Student: What is the target, and where does the binder sit?

Tutor: It is a DUF1540 domain-containing protein from Actinomycetospora, possibly just one domain. The site is made of loops, and the binder, an 83-residue minibinder, lays its second helix across them. Every structure and outcome here is a model's prediction, untested by experiment.

Student: These are the sequences.

Target: MTSMRELPTVQSCAATSCSYNEGSSCHAGAITVGGSACGTFVEISFRGGVEAGGLVGACHRSECKFNDKLECTASSVEIGQGADVADCLTYEAR

Starting binder: SSKKAKALIKAIVNVAYPNASEKDKSKLRKRIGDNFTYHVDRILSHEEKIENLSDKEIKKILIKIFKQFFKNADLEKLLKILQ

Predicted complex (target, then binder):
Amino acid sequence: MTSMRELPTVQSCAATSCSYNEGSSCHAGAITVGGSACGTFVEISFRGGVEAGGLVGACHRSECKFNDKLECTASSVEIGQGADVADCLTYEAR
Amino acid sequence: SSKKAKALIKAIVNVAYPNASEKDKSKLRKRIGDNFTYHVDRILSHEEKIENLSDKEIKKILIKIFKQFFKNADLEKLLKILQ
């Protein structure tokens, strides 16, 4: 009856050049976040991904208040267009 | 080992994106490889870190990660690779 904690969803992603992005929704099964950016971002010649919406699978940004043992404890995250690629906008320093 | 990890990543990309060009597959192998490490690190952090994991425990971790990336039909193909 008790299940593992649900990973947070990617509420939206403004990095529309990413091949997993469709209509500001992420379809990359589970993303990773490292440094200040989404580590799953990719530009290939076709749309990738799965039918289900993306989850935040792992986050190495341990200074974020939502980070618990490399897992995000927020209910959902927003990914924005950053300086280089895609930034996690939900980040808050401890 | 490095050879086994590269073979696994290559198999994953071929199962998930069988018709992609080699150029696109190369980008995907790099990205998926990097991301796979992050997913493993997360899972191990929550499993009370075990230094001497058995082959069976490692396979369970890999199956959990595959379920997050792939459709059920693709999962069956990938699970055969793990034996």

Binder Tyr17 hydrogen-bonds to target Tyr20 and rests against Phe46, while binder Asp41 hydrogen-bonds to target His60. With Y17F and D41S, is binding tightened or loosened?

Tutor: Seemingly neither, in the prediction, so the start remains the current lead. Phe17 lies against target Tyr20 and Phe46, while Ser41 only grazes His60. Both hydrogen bonds go, suggesting neither is essential.

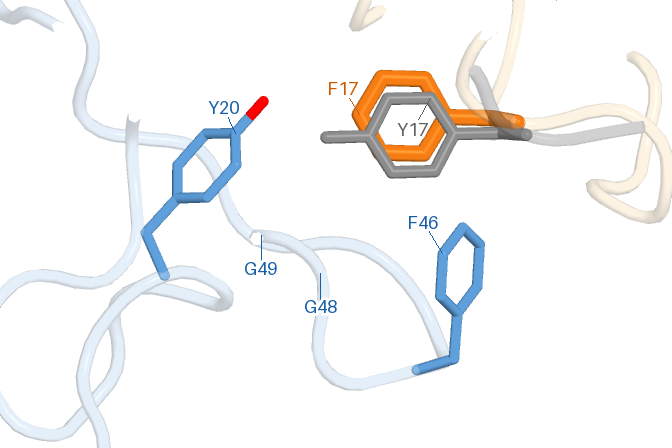
Y17F near target Tyr20 and Phe46, with the old side chain gray, the new one orange and target residues blue. Only one of the repeated predictions is pictured each time, with dashes for its possible hydrogen bonds; some don't hold up in repeat predictions, and the text doesn't count them.

Student: Binder Lys27 bonds to the target's Glu43 backbone and touches Ile44; binder Ser45 touches target Lys69. How would K27E and S45H change the interaction?

Tutor: They are predicted to weaken it, and no reliable pose emerges. Glutamate cannot donate lysine's hydrogen bond and may be repelled by target Glu43, though histidine's bulk could also matter.

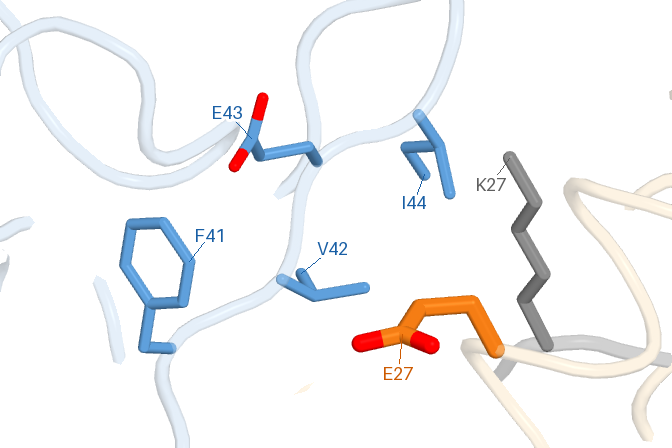
K27E near target Glu43 and Ile44.

Student: Binder Asp24 hydrogen-bonds to target Ser45, both side chain and backbone, and touches Ile44 and Phe46. In helix 3, Lys64 has no steady partner, and Phe69 brushes target Ala30 and Val50. Would D24V, K64I and F69L be a gain or a loss?

Tutor: A predicted loss, with the binder's placement uncertain. Valine cannot make aspartate's side-chain hydrogen bonds, a plausible cause among three substitutions.

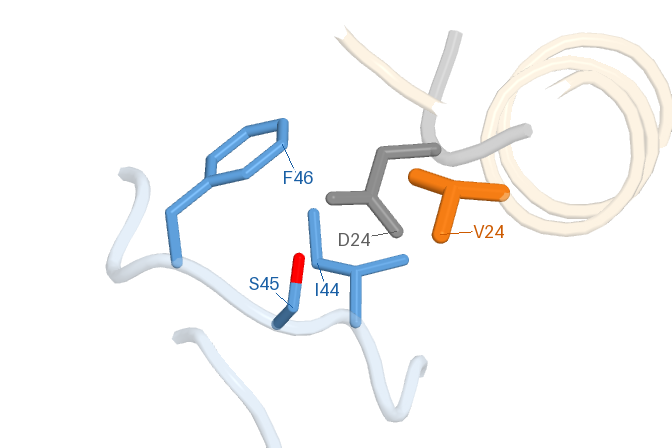
D24V beside target Ile44, Ser45 and Phe46.

Student: I'm curious about D24A with L28E, changing that same aspartate and a leucine that lies against target Ile44. Is the target bound more firmly?

Tutor: No, far less firmly, the model says, and it finds no dependable pose. Alanine probably forfeits the bonds to target Ser45, while glutamate puts a charge against a hydrophobic side chain.

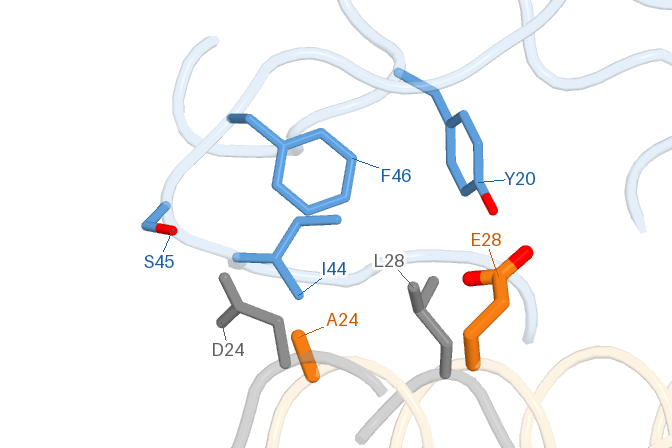
D24A and L28E near target Ile44, Ser45 and Phe46.

Student: Binder Arg42 forms a salt bridge with target Glu71 and bonds to the Gly57 backbone. Binder His46 bonds to target Glu71 and the Lys69 backbone. Do R42K and H46P, together with D24F at the Ser45 contact, help or hurt?

Tutor: They are predicted to hurt badly, leaving no trustworthy pose. Proline tends to disrupt helices, lysine offers fewer hydrogen bonds than arginine, and phenylalanine's ring cannot replace aspartate's. Any could contribute.

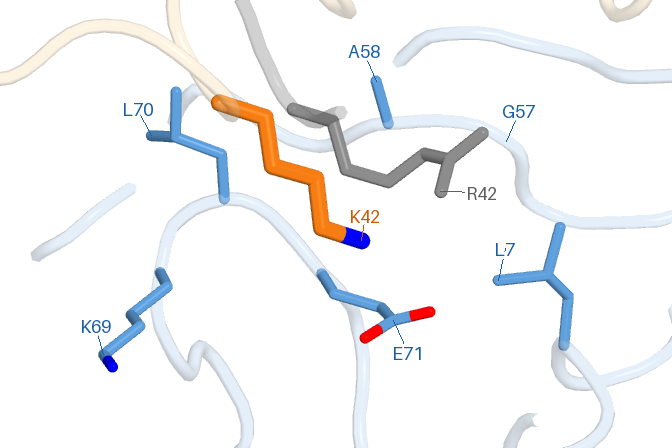
R42K near target Gly57, Leu70 and Glu71.

Student: Binder Gln68 grazes target Leu7, Gly29 and Ala30, and binder Lys71 has no stable contact. Tighter or looser after Q68E and K71S?

Tutor: Tighter, as modelled, and this design becomes the current lead. Glu68 hydrogen-bonds to target Thr32, touches Ala30 and pairs backbones with Gly29; Ser71 skims target Gly49 and Val50. Binder His39 also bonds to Thr32, while binder Asn35 loses its bonds to Thr32 and Gly39. Helix 3 may now provide a second foothold, though neither substitution is isolated.

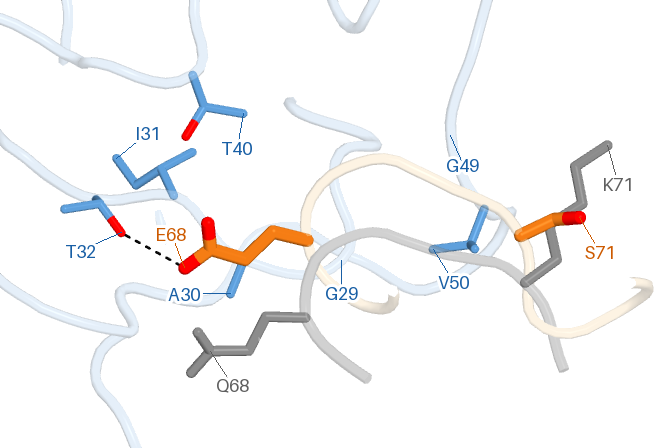
Q68E and K71S near target Gly29, Ala30, Thr32 and Val50.

Student: Binder Arg31 bonds to the target's Phe41 backbone and touches Val42; binder Lys60 has no steady partner. With R31K and K60E, is binding tightened or loosened?

Tutor: Loosened, by the look of the prediction. Lys31 keeps those contacts and adds the target's Gly39 backbone, while Glu60 grazes target Met1. Binder His39 and Glu68 both lose their bonds to target Thr32, which may cost more than Asn35 recovers by bonding there again.

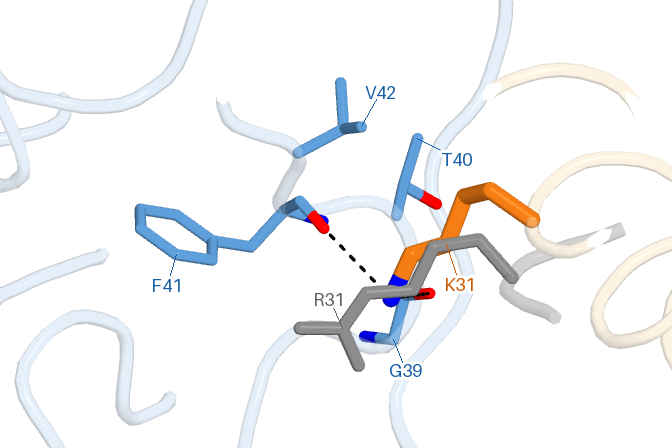
R31K beside target Gly39, Phe41 and Val42.

Student: Binder Asn35 bonds to target Thr40, Glu68 bonds to target Thr32, and Phe69 now lies against target Tyr20 and Thr40. How would N35V, E68K and F69H change the interaction?

Tutor: They would weaken it greatly, by prediction, and the pose becomes unreliable. Losing an amide, reversing a charge and making a ring more polar probably disturb the same patch together.

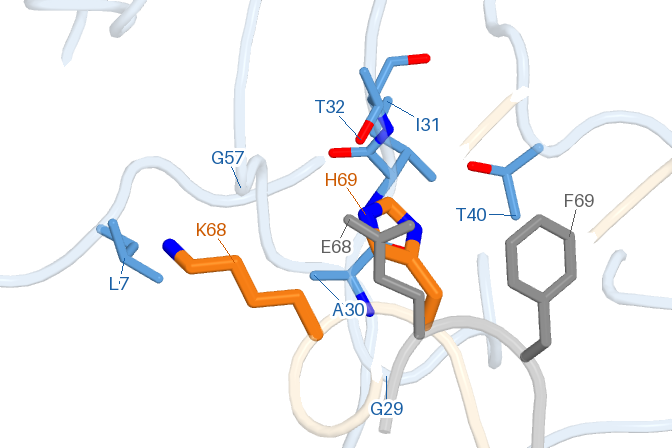
E68K and F69H near target Ala30, Thr32 and Thr40.

Student: Binder Leu28 touches target Ile44, Asn35 sits by target Thr32 and Thr40, and Lys67 brushes target Gly29 and Ala30. Would L28F, N35Y and K67A be a gain or a loss?

Tutor: A large predicted loss, without a convincing pose. Two larger rings may crowd the helix away from the target.

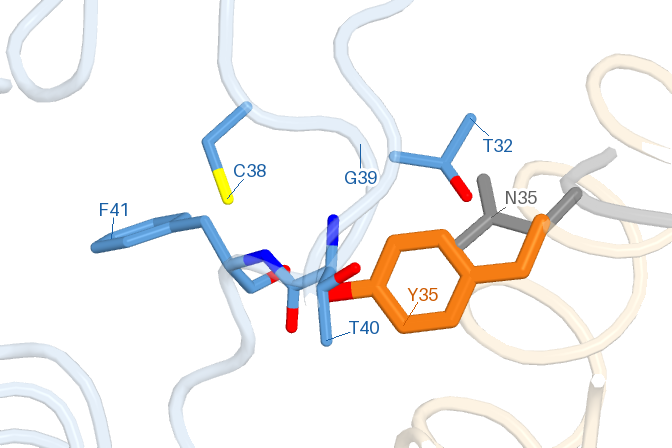
N35Y near target Thr32, Gly39 and Thr40.

Student: Consider Y17K, N35G and R42F, replacing the binder residues that meet target Phe46, Thr40 and Glu71, respectively. Is the target held more firmly than by the current lead?

Tutor: No, far less firmly in the model, which cannot settle on a placement. Phenylalanine cannot form the salt bridge, and glycine removes a hydrogen-bonding side chain and may destabilize the helix.

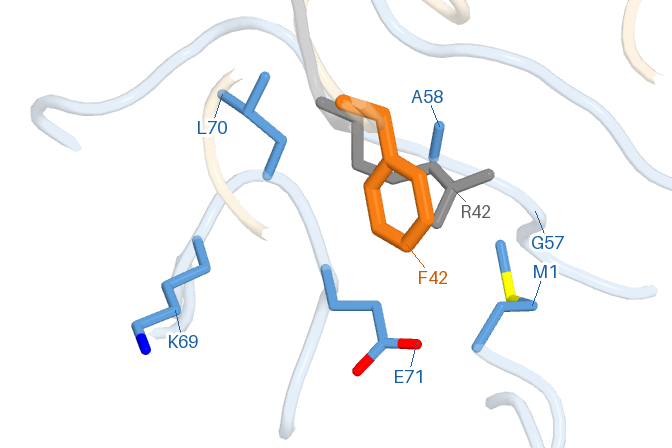
R42F near target Ala58, Leu70 and Glu71.

Student: Binder Lys27 still bonds to the target's Glu43 backbone, and Asp41 rests against target His60. Do K27F and D41E help or hurt?

Tutor: They hurt greatly, according to the prediction, and the pose is uncertain. Like glutamate earlier, phenylalanine lacks lysine's hydrogen-bond donor, though the longer acid at 41 could share the blame.

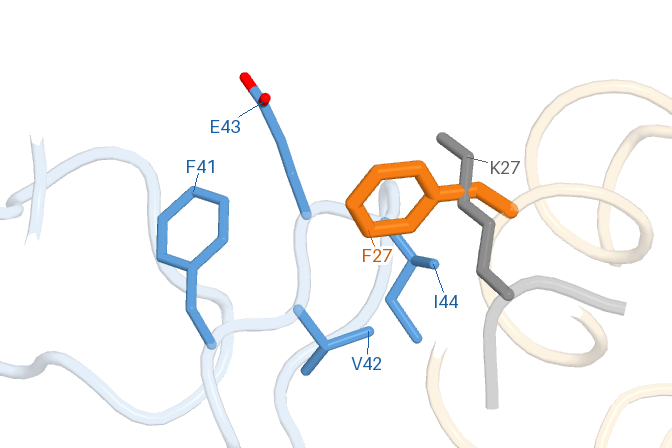
K27F near target Val42, Glu43 and Ile44.

Student: Binder Asp24 bonds to target Ser45 and touches Ile44 and Phe46, while Lys67 skims target Gly29 and Ala30. Tighter or looser after D24E and K67V?

Tutor: Looser, as computed. Glu24 keeps both Ser45 bonds but leaves Phe46, and Val67 has no steady contact. Binder Lys27 slips off target Ile44, and His39 loses its bond to target Thr32. The extra length at 24 may shift the helix.

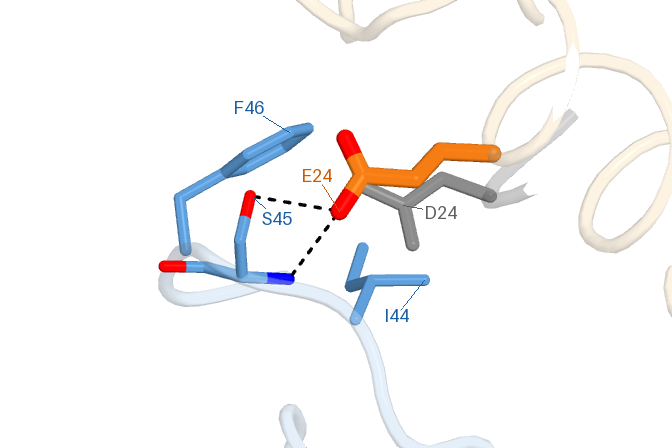
D24E beside target Ile44, Ser45 and Phe46.

Student: Binder Arg31 meets target Phe41 and Val42, while binder Glu57 and Lys64 have no lasting contacts. With R31K, E57I and K64I, is binding tightened or loosened?

Tutor: Tightened, by the look of the model, so all three enter the current lead. Lys31 keeps the backbone bond and also nestles against target Phe41; neither isoleucine makes steady contact. The contacts explain little, and since R31K also appeared in a losing design, its companions evidently matter.

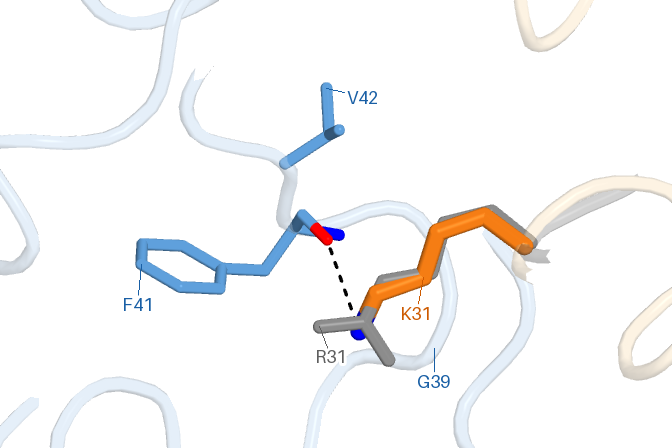
R31K near target Gly39, Phe41 and Val42.

Student: Binder Tyr17 touches target Phe46, Phe70 grazes target Val50, and Ser71 grazes target Gly49 and Val50. How would Y17D, F70V and S71T change the interaction?

Tutor: They are expected to weaken it. Asp17 still meets Phe46, Val70 skims Val50 and Thr71 skims Gly49, but binder Asp24 loses touch with Phe46. A small acid probably covers that ring less well than an aromatic residue.

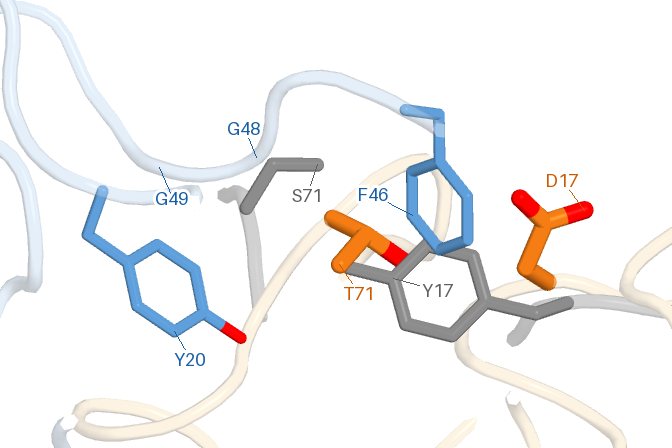
S71T and Y17D near target Tyr20, Phe46 and Gly49.

Student: Binder Ser45 touches target Lys69 and now bonds to its backbone; binder Glu51 and Leu75 have no steady partners. Would S45A, E51K and L75Q be a gain or a loss?

Tutor: A predicted gain, and the current lead takes all three. Ala45 touches Lys69 without the bond, and the other two still lack steady contacts. Binder Asn35 and Arg42 gain bonds to the target's Gly39 and Gly57 backbones, respectively, and binder Asn72 meets target Gly48. Alanine favors helices and may improve the seating, but the credit cannot be divided.

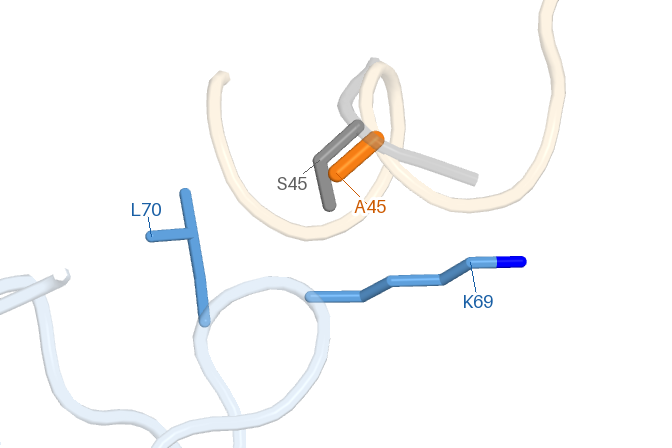
S45A beside target Lys69 and Leu70.

Student: Binder Lys31 bonds to the target's Phe41 backbone and touches Val42; Asn35 bonds to target Gly39 and Thr40. With K31S and N35T, is the target bound more firmly?

Tutor: No, far less firmly, by prediction. Ser31 bonds to the target's Gly39 and Thr40 backbones, leaving Phe41 and Val42. Thr35 bonds to target Thr32, while binder His39 and Glu68 lose their bonds there. The shorter side chains seem to rearrange the network unfavorably.

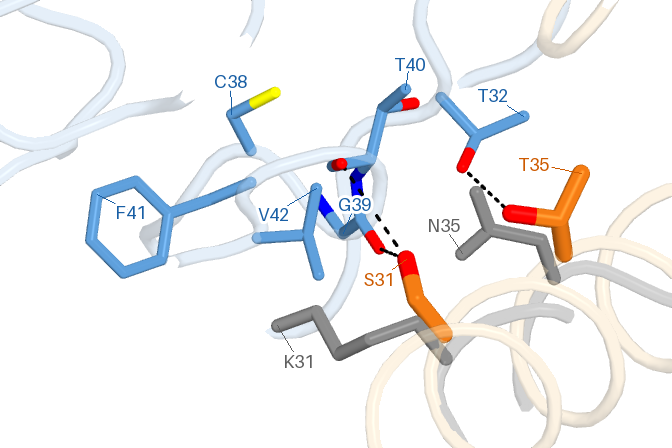
N35T and K31S near target Thr32, Gly39, Thr40 and Phe41.

Student: Which design is best overall?

Tutor: The one carrying R31K, S45A, E51K, E57I, K64I, Q68E, K71S and L75Q. It is predicted to be far better than the start, with a confidently modelled interface.

Final binder: SSKKAKALIKAIVNVAYPNASEKDKSKLRKKIGDNFTYHVDRILAHEEKIKNLSDKIIKKILIIIFKEFFSNADQEKLLKILQ

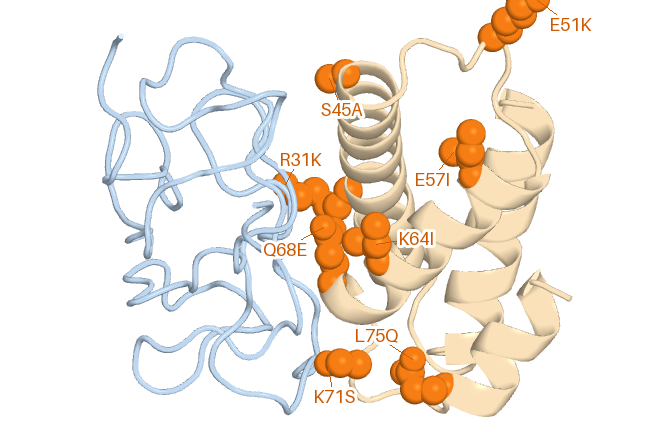
The final complex, with the target pale blue, the binder pale orange and side chains that differ from the start as orange spheres.

Student: What does this target want from a binder?

Tutor: The predictions favor a helix that hydrogen-bonds along the target's loops, often to their backbone. On the binder, that means Asp24 for target Ser45, Lys27 for Glu43, lysine or arginine at 31 for Phe41, and Asn35 for Gly39 and Thr40. Binder Arg42 and His46 hold target Glu71, while binder His39 and Glu68 share target Thr32.

They also favor an aromatic residue at binder position 17 against target Phe46, Leu28 against target Ile44, Phe69 against target Tyr20, and a small side chain at 45. They disfavor replacing the polar anchors with hydrophobic residues, reversing their charges, changing side-chain length at 24 or 35, and putting proline in the helix. Since the substitutions all came in groups, each single-position preference remains an inference.